Mutating a nanobody against Bowman-Birk type proteinase inhibitor A4

A loop cysteine, its backbone hydrogen-bonded to that of a nanobody, lay at the heart of this site on Bowman-Birk type proteinase inhibitor A4 from Hyacinthus orientalis. All structures and outcomes described here were computed rather than measured, and real binding may differ.

Target sequence: WPPVEGRPSCKRCGACTRMWPPEANRCVCDDIVPQCHEGCSKCEKVDTRSGKPLYQCQSFEYYNCAA

Starting nanobody: QVQLVESGGGLVQAGGSLRLSCAASGRTDSIYLMGWYRQAPGKQRELVAAIITRDVTFYGDFVKGRFTISRGNAKNTVYLQMNSLSVEDTAVYYCAAIDIYGDGPVYIGDDSVDYWGQGTQVTVSS

Here is the predicted structure of the unmutated complex.
């Protein structure tokens, strides 16, 4: 579905709800980031073996998913 | 292919608890999502709970914190802990699995399910 203004971007959406209209879908974002976006309700640190702290949003949120 | 086997259903009094189990066997390495759907007589099948490979969970709105989906140590087994059951929870509960697709997100609708279990009856008496 087309991007919605004001939503965070997600490069890889793993799973999404199935809602109508499609813009109502919430998705889990698989991106590993230095900081979760402010709308993430469950931000958890991930062990990437890189040594620096990285995070992944562990909740279904509204994203603009890449194609 | 993948076979899903449910267990743990039965009769329980309102306010009680049940724990459903689902074991997956076969070619399970591509499964991205496992979950539970339910269907009461005369109603549409609805999502109860889902868990993806990195253990993020999703629950249907009607669950309201009463149910918990979890994954077993073997990773091919999922559980549904159902607490505070009411008569409205009476249904056949189906284990479901969805394979990973290469091009996009997995949608958690019943039309997206790749494998279904046989179903297990849960009956809640008042």
């Amino acid at each position: 579905w087309p991007p919605v203004e004001g939503r965070p971007s997600c490069k890889r959406c793993g799973a999404c709800t199935r809602m109508w209209p499609p813009e109502a879908n919430r998705c889990v974002c698989d991106d590993i980031v230095p900081q979760c976006h402010e709308g993430c309700s469950k931000c958890e640190k991930v062990d990437t073996r890189s040594g620096k702290p990285l995070y992944q949003c562990q909740s279904f949120e509204y994203y603009n998913c890449a194609a | 292919q993948v076979q899903l086997v449910e267990s743990g259903g039965g009769l329980v009094q309102a306010g009680g608890s049940l724990r459903l189990s689902c074991a997956a066997s076969g070619r399970t390495d591509s499964i991205y999502l496992m979950g539970w759907y339910r269907q009461a007589p005369g109603k549409q099948r609805e999502l109860v709970a889902a868990i993806i490979t990195r253990d993020v969970t999703f629950y249907g709105d009607f669950v309201k914190g009463r149910f918990t989906i979890s994954r077993g140590n073997a990773k091919n087994t999922v559980y549904l802990q159902m607490n505070s059951l009411s008569v409205e929870d009476t249904a056949v509960y189906y284990c479901a699995a969805i394979d990973i697709y290469g091009d996009g997100p997995v949608y958690i609708g019943d039309d997206s399910v790749d494998y279904w279990g046989q179903g297990t009856q849960v009956t809640v008496s008042s």

Residues are numbered sequentially along each chain, not by an antibody scheme. At the start, the binder's CDR3 ran alongside that cysteine, target Cys16, with Val106 and Ile108 supplying the backbone bonds. In CDR2, Arg54 formed a salt bridge with target Asp30, while Val56 and Phe58 rested against target Phe60. Tyr32 of CDR1 covered target Gly14 and Ala15. Each trial was compared with the baseline, the best design up to that point.

1. With leucine in place of Pro105 and threonine in place of Ile108, both in CDR3, the predicted grip on the target was far looser. Pro105 had lain against target Cys13, Ala15 and Cys16, and Ile108 against target Cys16 and Phe60. The variant could not be placed reliably, so its contacts were unknown. Losing either proline's rigidity or isoleucine's nonpolar bulk might have unsettled the loop. The starting design remained the baseline.

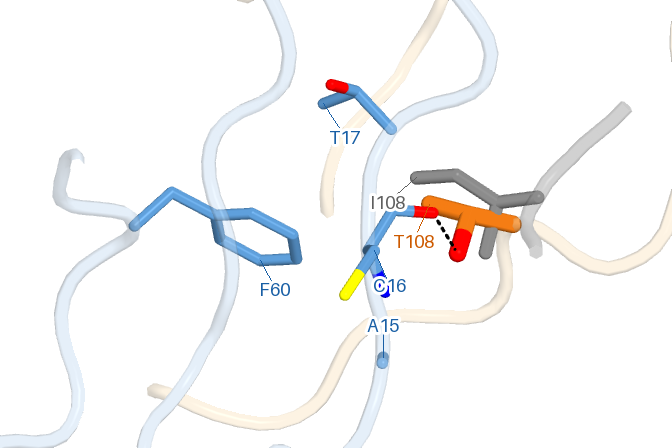
Threonine (orange) in place of binder Ile108 (gray), with target Ala15, Cys16, Thr17 and Phe60 in blue. In every panel, a dashed line is a polar contact in that particular model; the text goes by what most predictions agree on, which may be fewer bonds.

2. Arginine in place of Ile100, in CDR3, increased predicted affinity relative to the baseline. Isoleucine had only grazed target Arg12, whereas arginine formed a salt bridge with target Asp30 and a hydrogen bond to the backbone of target Cys13. Binder Tyr32 also gained a hydrogen bond to the backbone of target Ala15. These polar links apparently outweighed the cost of bringing a positive charge near target Arg12. The mutation was carried forward.

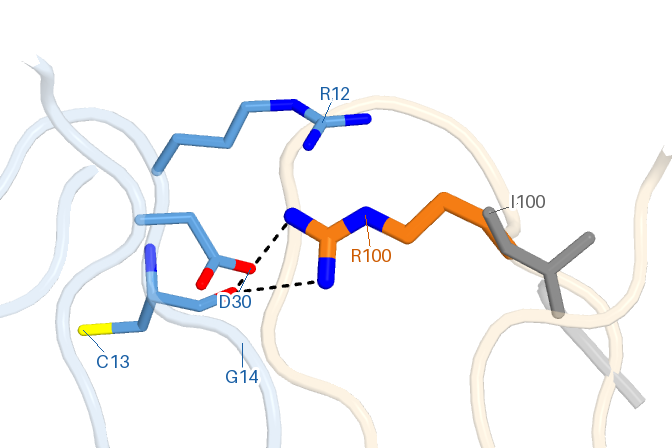
Arginine in place of binder Ile100, with target Arg12, Cys13, Gly14 and Asp30.

3. Where isoleucine was put in place of Val56, in CDR2, modelled affinity slipped slightly. Both side chains touched target Val28 and Gln58, but only valine also met target Phe60. The extra carbon added no new partner, and Val56 stayed.

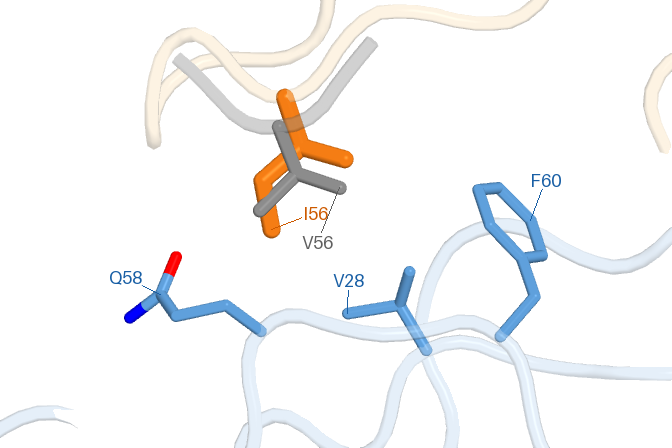
Isoleucine in place of binder Val56, with target Val28, Gln58 and Phe60.

4. Introducing leucine in place of Arg54, in CDR2, slightly increased computed affinity. Arginine had paired with target Asp30 and hydrogen-bonded to target Gln58 and the backbones of Cys29 and Cys57. Leucine merely brushed target Ile32, Val46, Gln56 and Gln58, and nearby packing shifted. The contacts did not explain why giving up so much should help, but Leu54 entered the baseline.

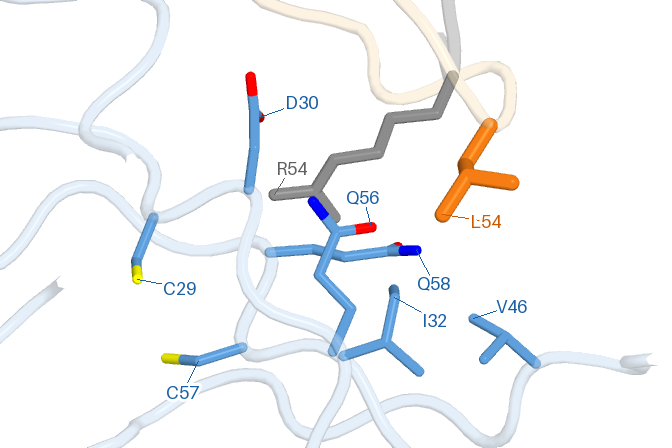
Leucine in place of binder Arg54, with target Cys29, Asp30, Ile32, Val46, Gln56, Cys57 and Gln58.

5. For arginine in place of Leu54 together with glutamate in place of Phe58, both in CDR2, predicted binding was flat. Arg54 recovered its polar network. Phe58 had touched target Ala15 and Phe60, while Glu58 lay against target Thr17 and Phe60 and formed a salt bridge with target Arg26. Meanwhile, binder Tyr32 lost contact with target Asp30, and binder Asp103 no longer leaned on target Arg12, so gains and losses may have cancelled. The baseline was unchanged.

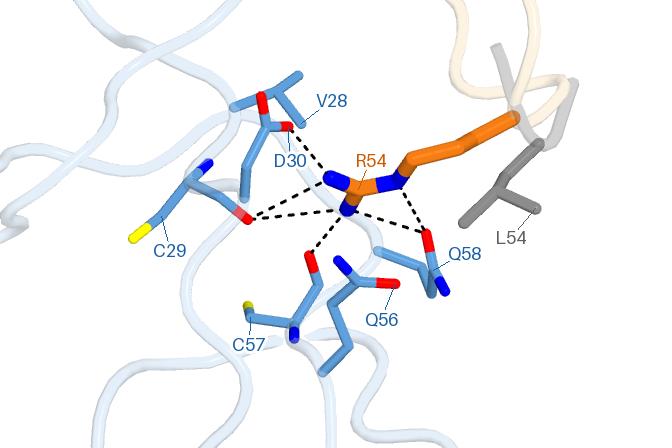
Arginine in place of binder Leu54, with the old binder overlaid on the new pose near target Cys29, Asp30, Gln56, Cys57 and Gln58.

6. With glutamate in place of Phe58 and aspartate in place of Ser112, the expected grip was slightly tighter. Glu58 again paired with target Arg26 while keeping contact with target Phe60. In CDR3, Ser112 had scarcely reached target Arg18, but aspartate formed a salt bridge with it. Acidic side chains plausibly suited this arginine-rich surface, although this trial alone could not divide the credit. Both mutations were kept.

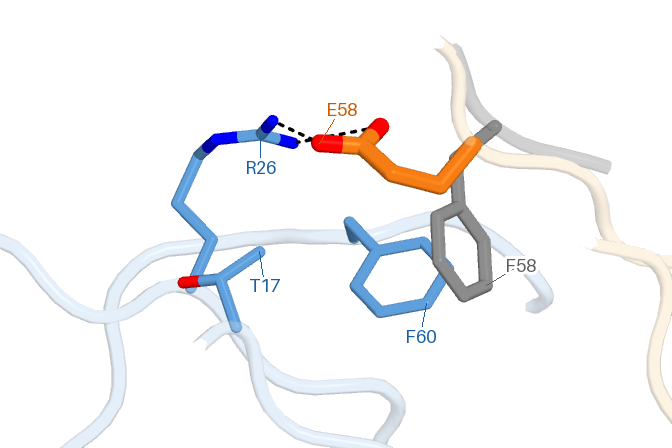
Glutamate in place of binder Phe58, with the old binder overlaid on the new pose near target Thr17, Arg26 and Phe60.

7. Tyrosine in place of Arg100 greatly decreased predicted affinity relative to the baseline. Tyrosine hydrogen-bonded to target Arg12 and removed the meeting of like charges there, but it gave up the salt bridge to target Asp30 and the bond to the backbone of target Cys13. Those links seemed to be worth much more than relief from repulsion, and Arg100 stayed.

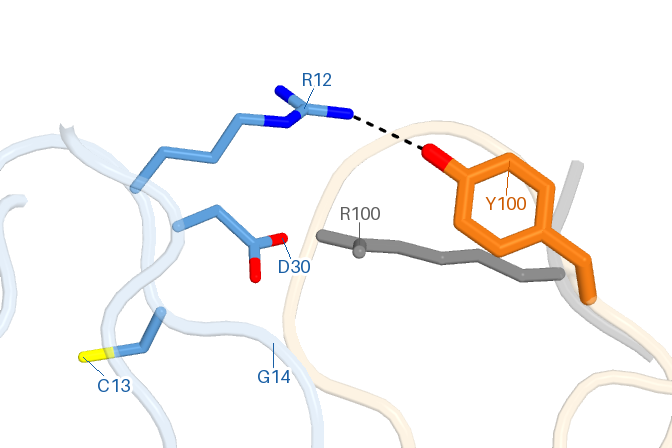
Tyrosine in place of binder Arg100, with target Arg12, Cys13, Gly14 and Asp30.

8. Where threonine was put in place of Leu54, computed affinity slipped a little. In this baseline leucine rested on target Gln58, which the shorter threonine hardly reached, and binder Ile108 also lost contact with target Phe60. Threonine was polar, but probably too short to find the partners arginine had used. It was not kept.

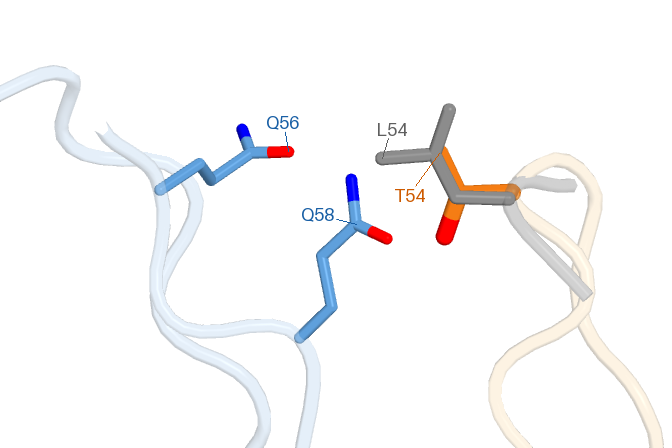
Threonine in place of binder Leu54, with target Gln56 and Gln58.

9. Introducing phenylalanine in place of Pro105 left modelled affinity about the same. Proline by now made only glancing contact, while the aromatic ring spread over the target from Cys13 to Cys16. Among other shifts, however, binder Tyr32 lost its contact with target Gly14 and its hydrogen bond to target Ala15. The added packing may simply have been paid for next door, and Pro105 remained.

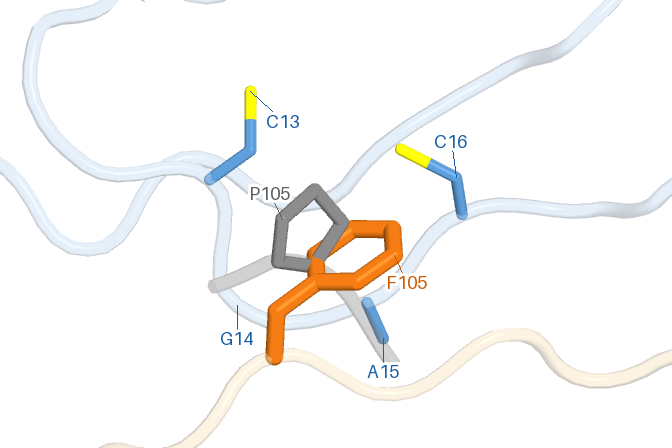
Phenylalanine in place of binder Pro105, with target Cys13, Gly14, Ala15 and Cys16.

10. For isoleucine in place of Val56, now on the newer baseline, predicted binding was essentially flat. Isoleucine kept target Val28 and Gln58 but lost target Ser59 and Phe60. This time binder Ile52 moved from target Val28 to Phe60, which may have made up the difference. Valine was retained.

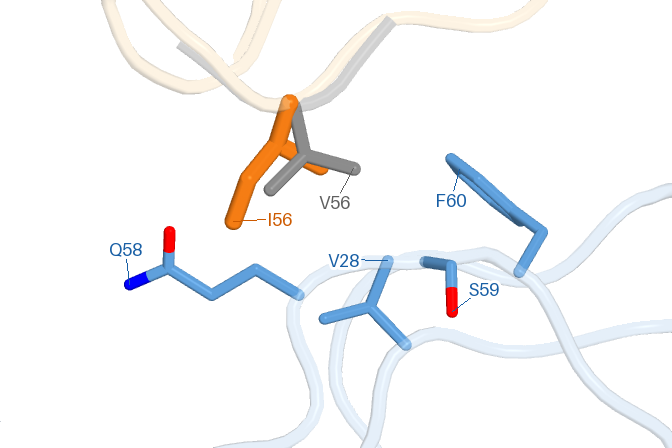
Isoleucine in place of binder Val56, with target Val28, Gln58, Ser59 and Phe60.

11. With arginine in place of Leu54, the predicted grip was tighter than before. Leucine had only rested on target Gln58. Arginine restored the salt bridge to target Asp30 and hydrogen-bonded to target Gln56, Gln58 and the backbones of Cys29 and Cys57, with no contacts lost elsewhere. It was carried forward. The result reversed the preference seen in trial 4, perhaps because the binder's new acidic residues made another positive charge easier to accommodate. This variant also differed from that of trial 5 only by Asp112, which indirectly suggested a benefit from the aspartate.

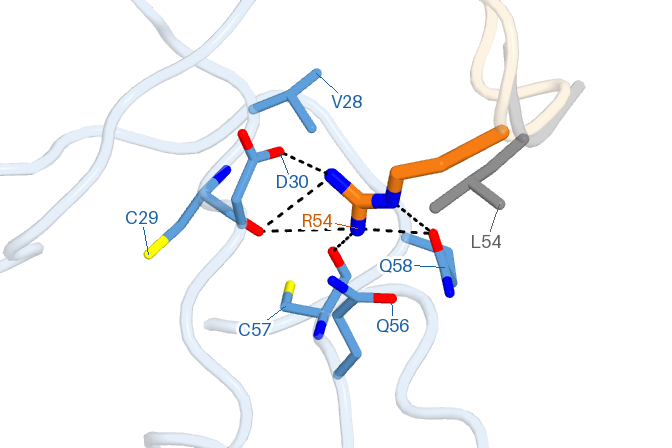
Arginine in place of binder Leu54, with target Val28, Cys29, Asp30, Gln56, Cys57 and Gln58.

12. Phenylalanine in place of Tyr32, in CDR1, decreased expected affinity relative to the baseline. The ring still covered target Gly14 and Ala15, but the hydrogen bond to the Ala15 backbone was gone. Because the two side chains differ only by a hydroxyl, that group was probably doing useful work. Tyr32 stayed.

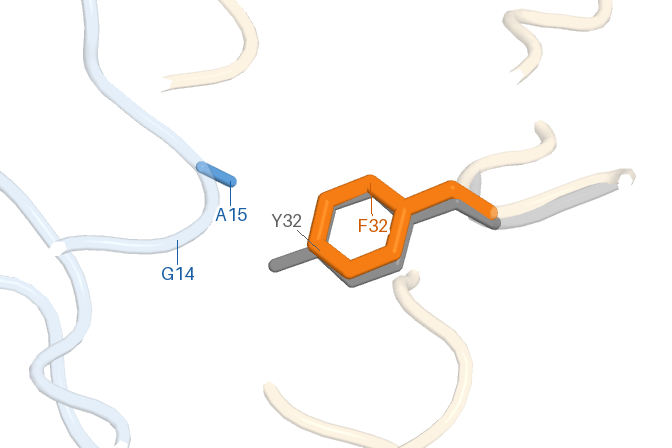
Phenylalanine in place of binder Tyr32, with target Gly14 and Ala15.

13. Where CDR3 carried tryptophan in place of Asp103 and phenylalanine in place of Tyr107, modelled affinity fell. Tryptophan still touched target Arg12 but could not replace aspartate's salt bridge to it. Phenylalanine lay against target Cys16 and Arg18 as tyrosine had. The lost charge pair was a plausible cause, though neither mutation was tested alone, and neither was kept.

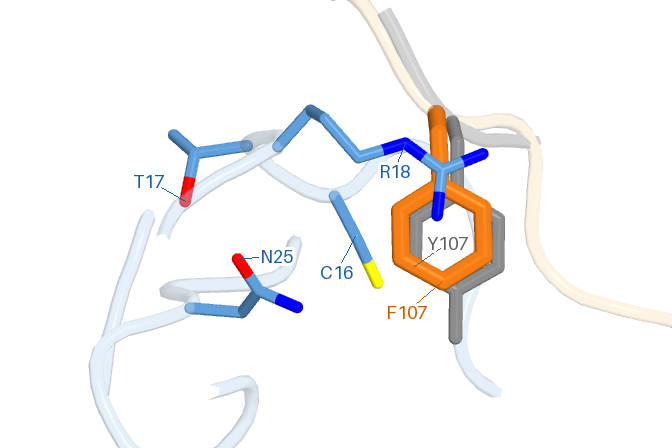
Phenylalanine in place of binder Tyr107, with target Cys16, Thr17, Arg18 and Asn25.

14. Introducing leucine in place of Gly104, in CDR3, sharply decreased computed affinity. Neither residue did more than skim the target near Cys13, and the main changes lay elsewhere. Binder Tyr32 lost its bond to target Ala15, while binder Ile108 lost its packing against target Cys16 and Thr17 and gained a backbone bond to target Arg18. Glycine allows backbone angles that other residues resist, so leucine may have reshaped the loop. Gly104 was retained.

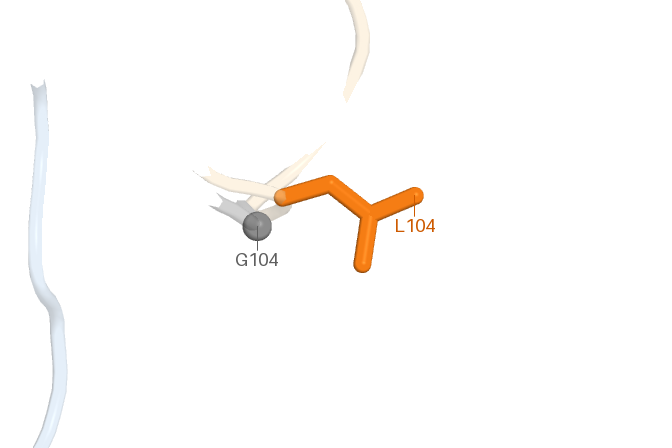
Leucine in place of binder Gly104, with no target residue near enough to be drawn.

15. For alanine in place of Glu58 together with aspartate in place of Arg100, predicted binding was down steeply. Alanine still touched target Phe60 but lost target Thr17 and the salt bridge to target Arg26. Asp100 found no stable contact, giving up the links to target Cys13 and Asp30, and binder Tyr32 came away from target Ala15. Repulsion from target Asp30 may have contributed, but the effects of the two mutations could not be separated. The baseline stood.

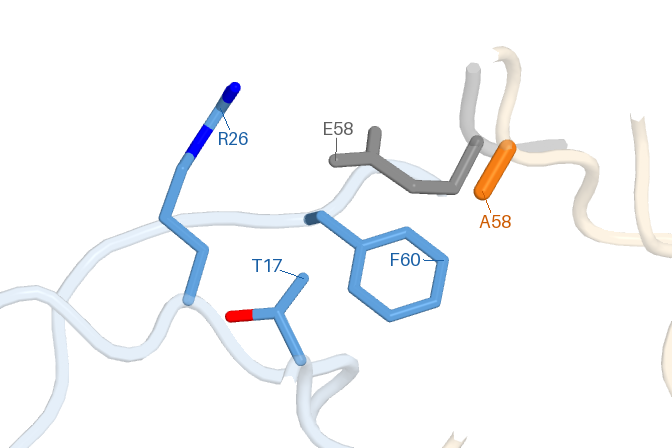
Alanine in place of binder Glu58, with target Thr17, Arg26 and Phe60.

The best design overall came from trial 11 and was predicted to bind far better than the start. It carried glutamate in place of Phe58, arginine in place of Ile100 and aspartate in place of Ser112.

Final nanobody: QVQLVESGGGLVQAGGSLRLSCAASGRTDSIYLMGWYRQAPGKQRELVAAIITRDVTEYGDFVKGRFTISRGNAKNTVYLQMNSLSVEDTAVYYCAAIDRYGDGPVYIGDDDVDYWGQGTQVTVSS

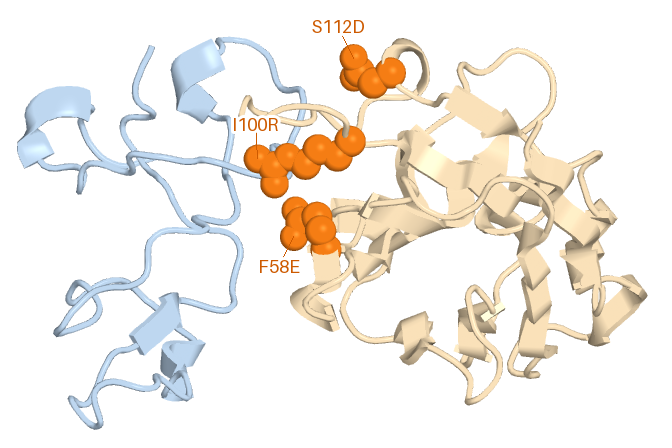
The final complex, with the target in pale blue, the binder in pale orange and the side chains that differ from the start as orange spheres.

The predictions favored a binder that matched this target's charges locally. Arginines at binder positions 100 and 54 reached both target Asp30 and the nearby backbone, although the advantage at 54 depended on the rest of the design. Acidic residues at binder positions 58, 103 and 112 met target Arg26, Arg12 and Arg18 respectively, with less certain individual contributions because each was mutated as part of a pair.

Beneath those charges, the favored design kept binder Val106 and Ile108 paired with the backbone around target Cys16, an aromatic ring at 107, tyrosine with its hydroxyl at 32 and glycine at 104. Extra bulk, as isoleucine at 56 or phenylalanine at 105, brought no predicted gain. The predictions argued most strongly against replacing binder Arg100, putting a bulky side chain at 104, or combining leucine at 105 with threonine at 108.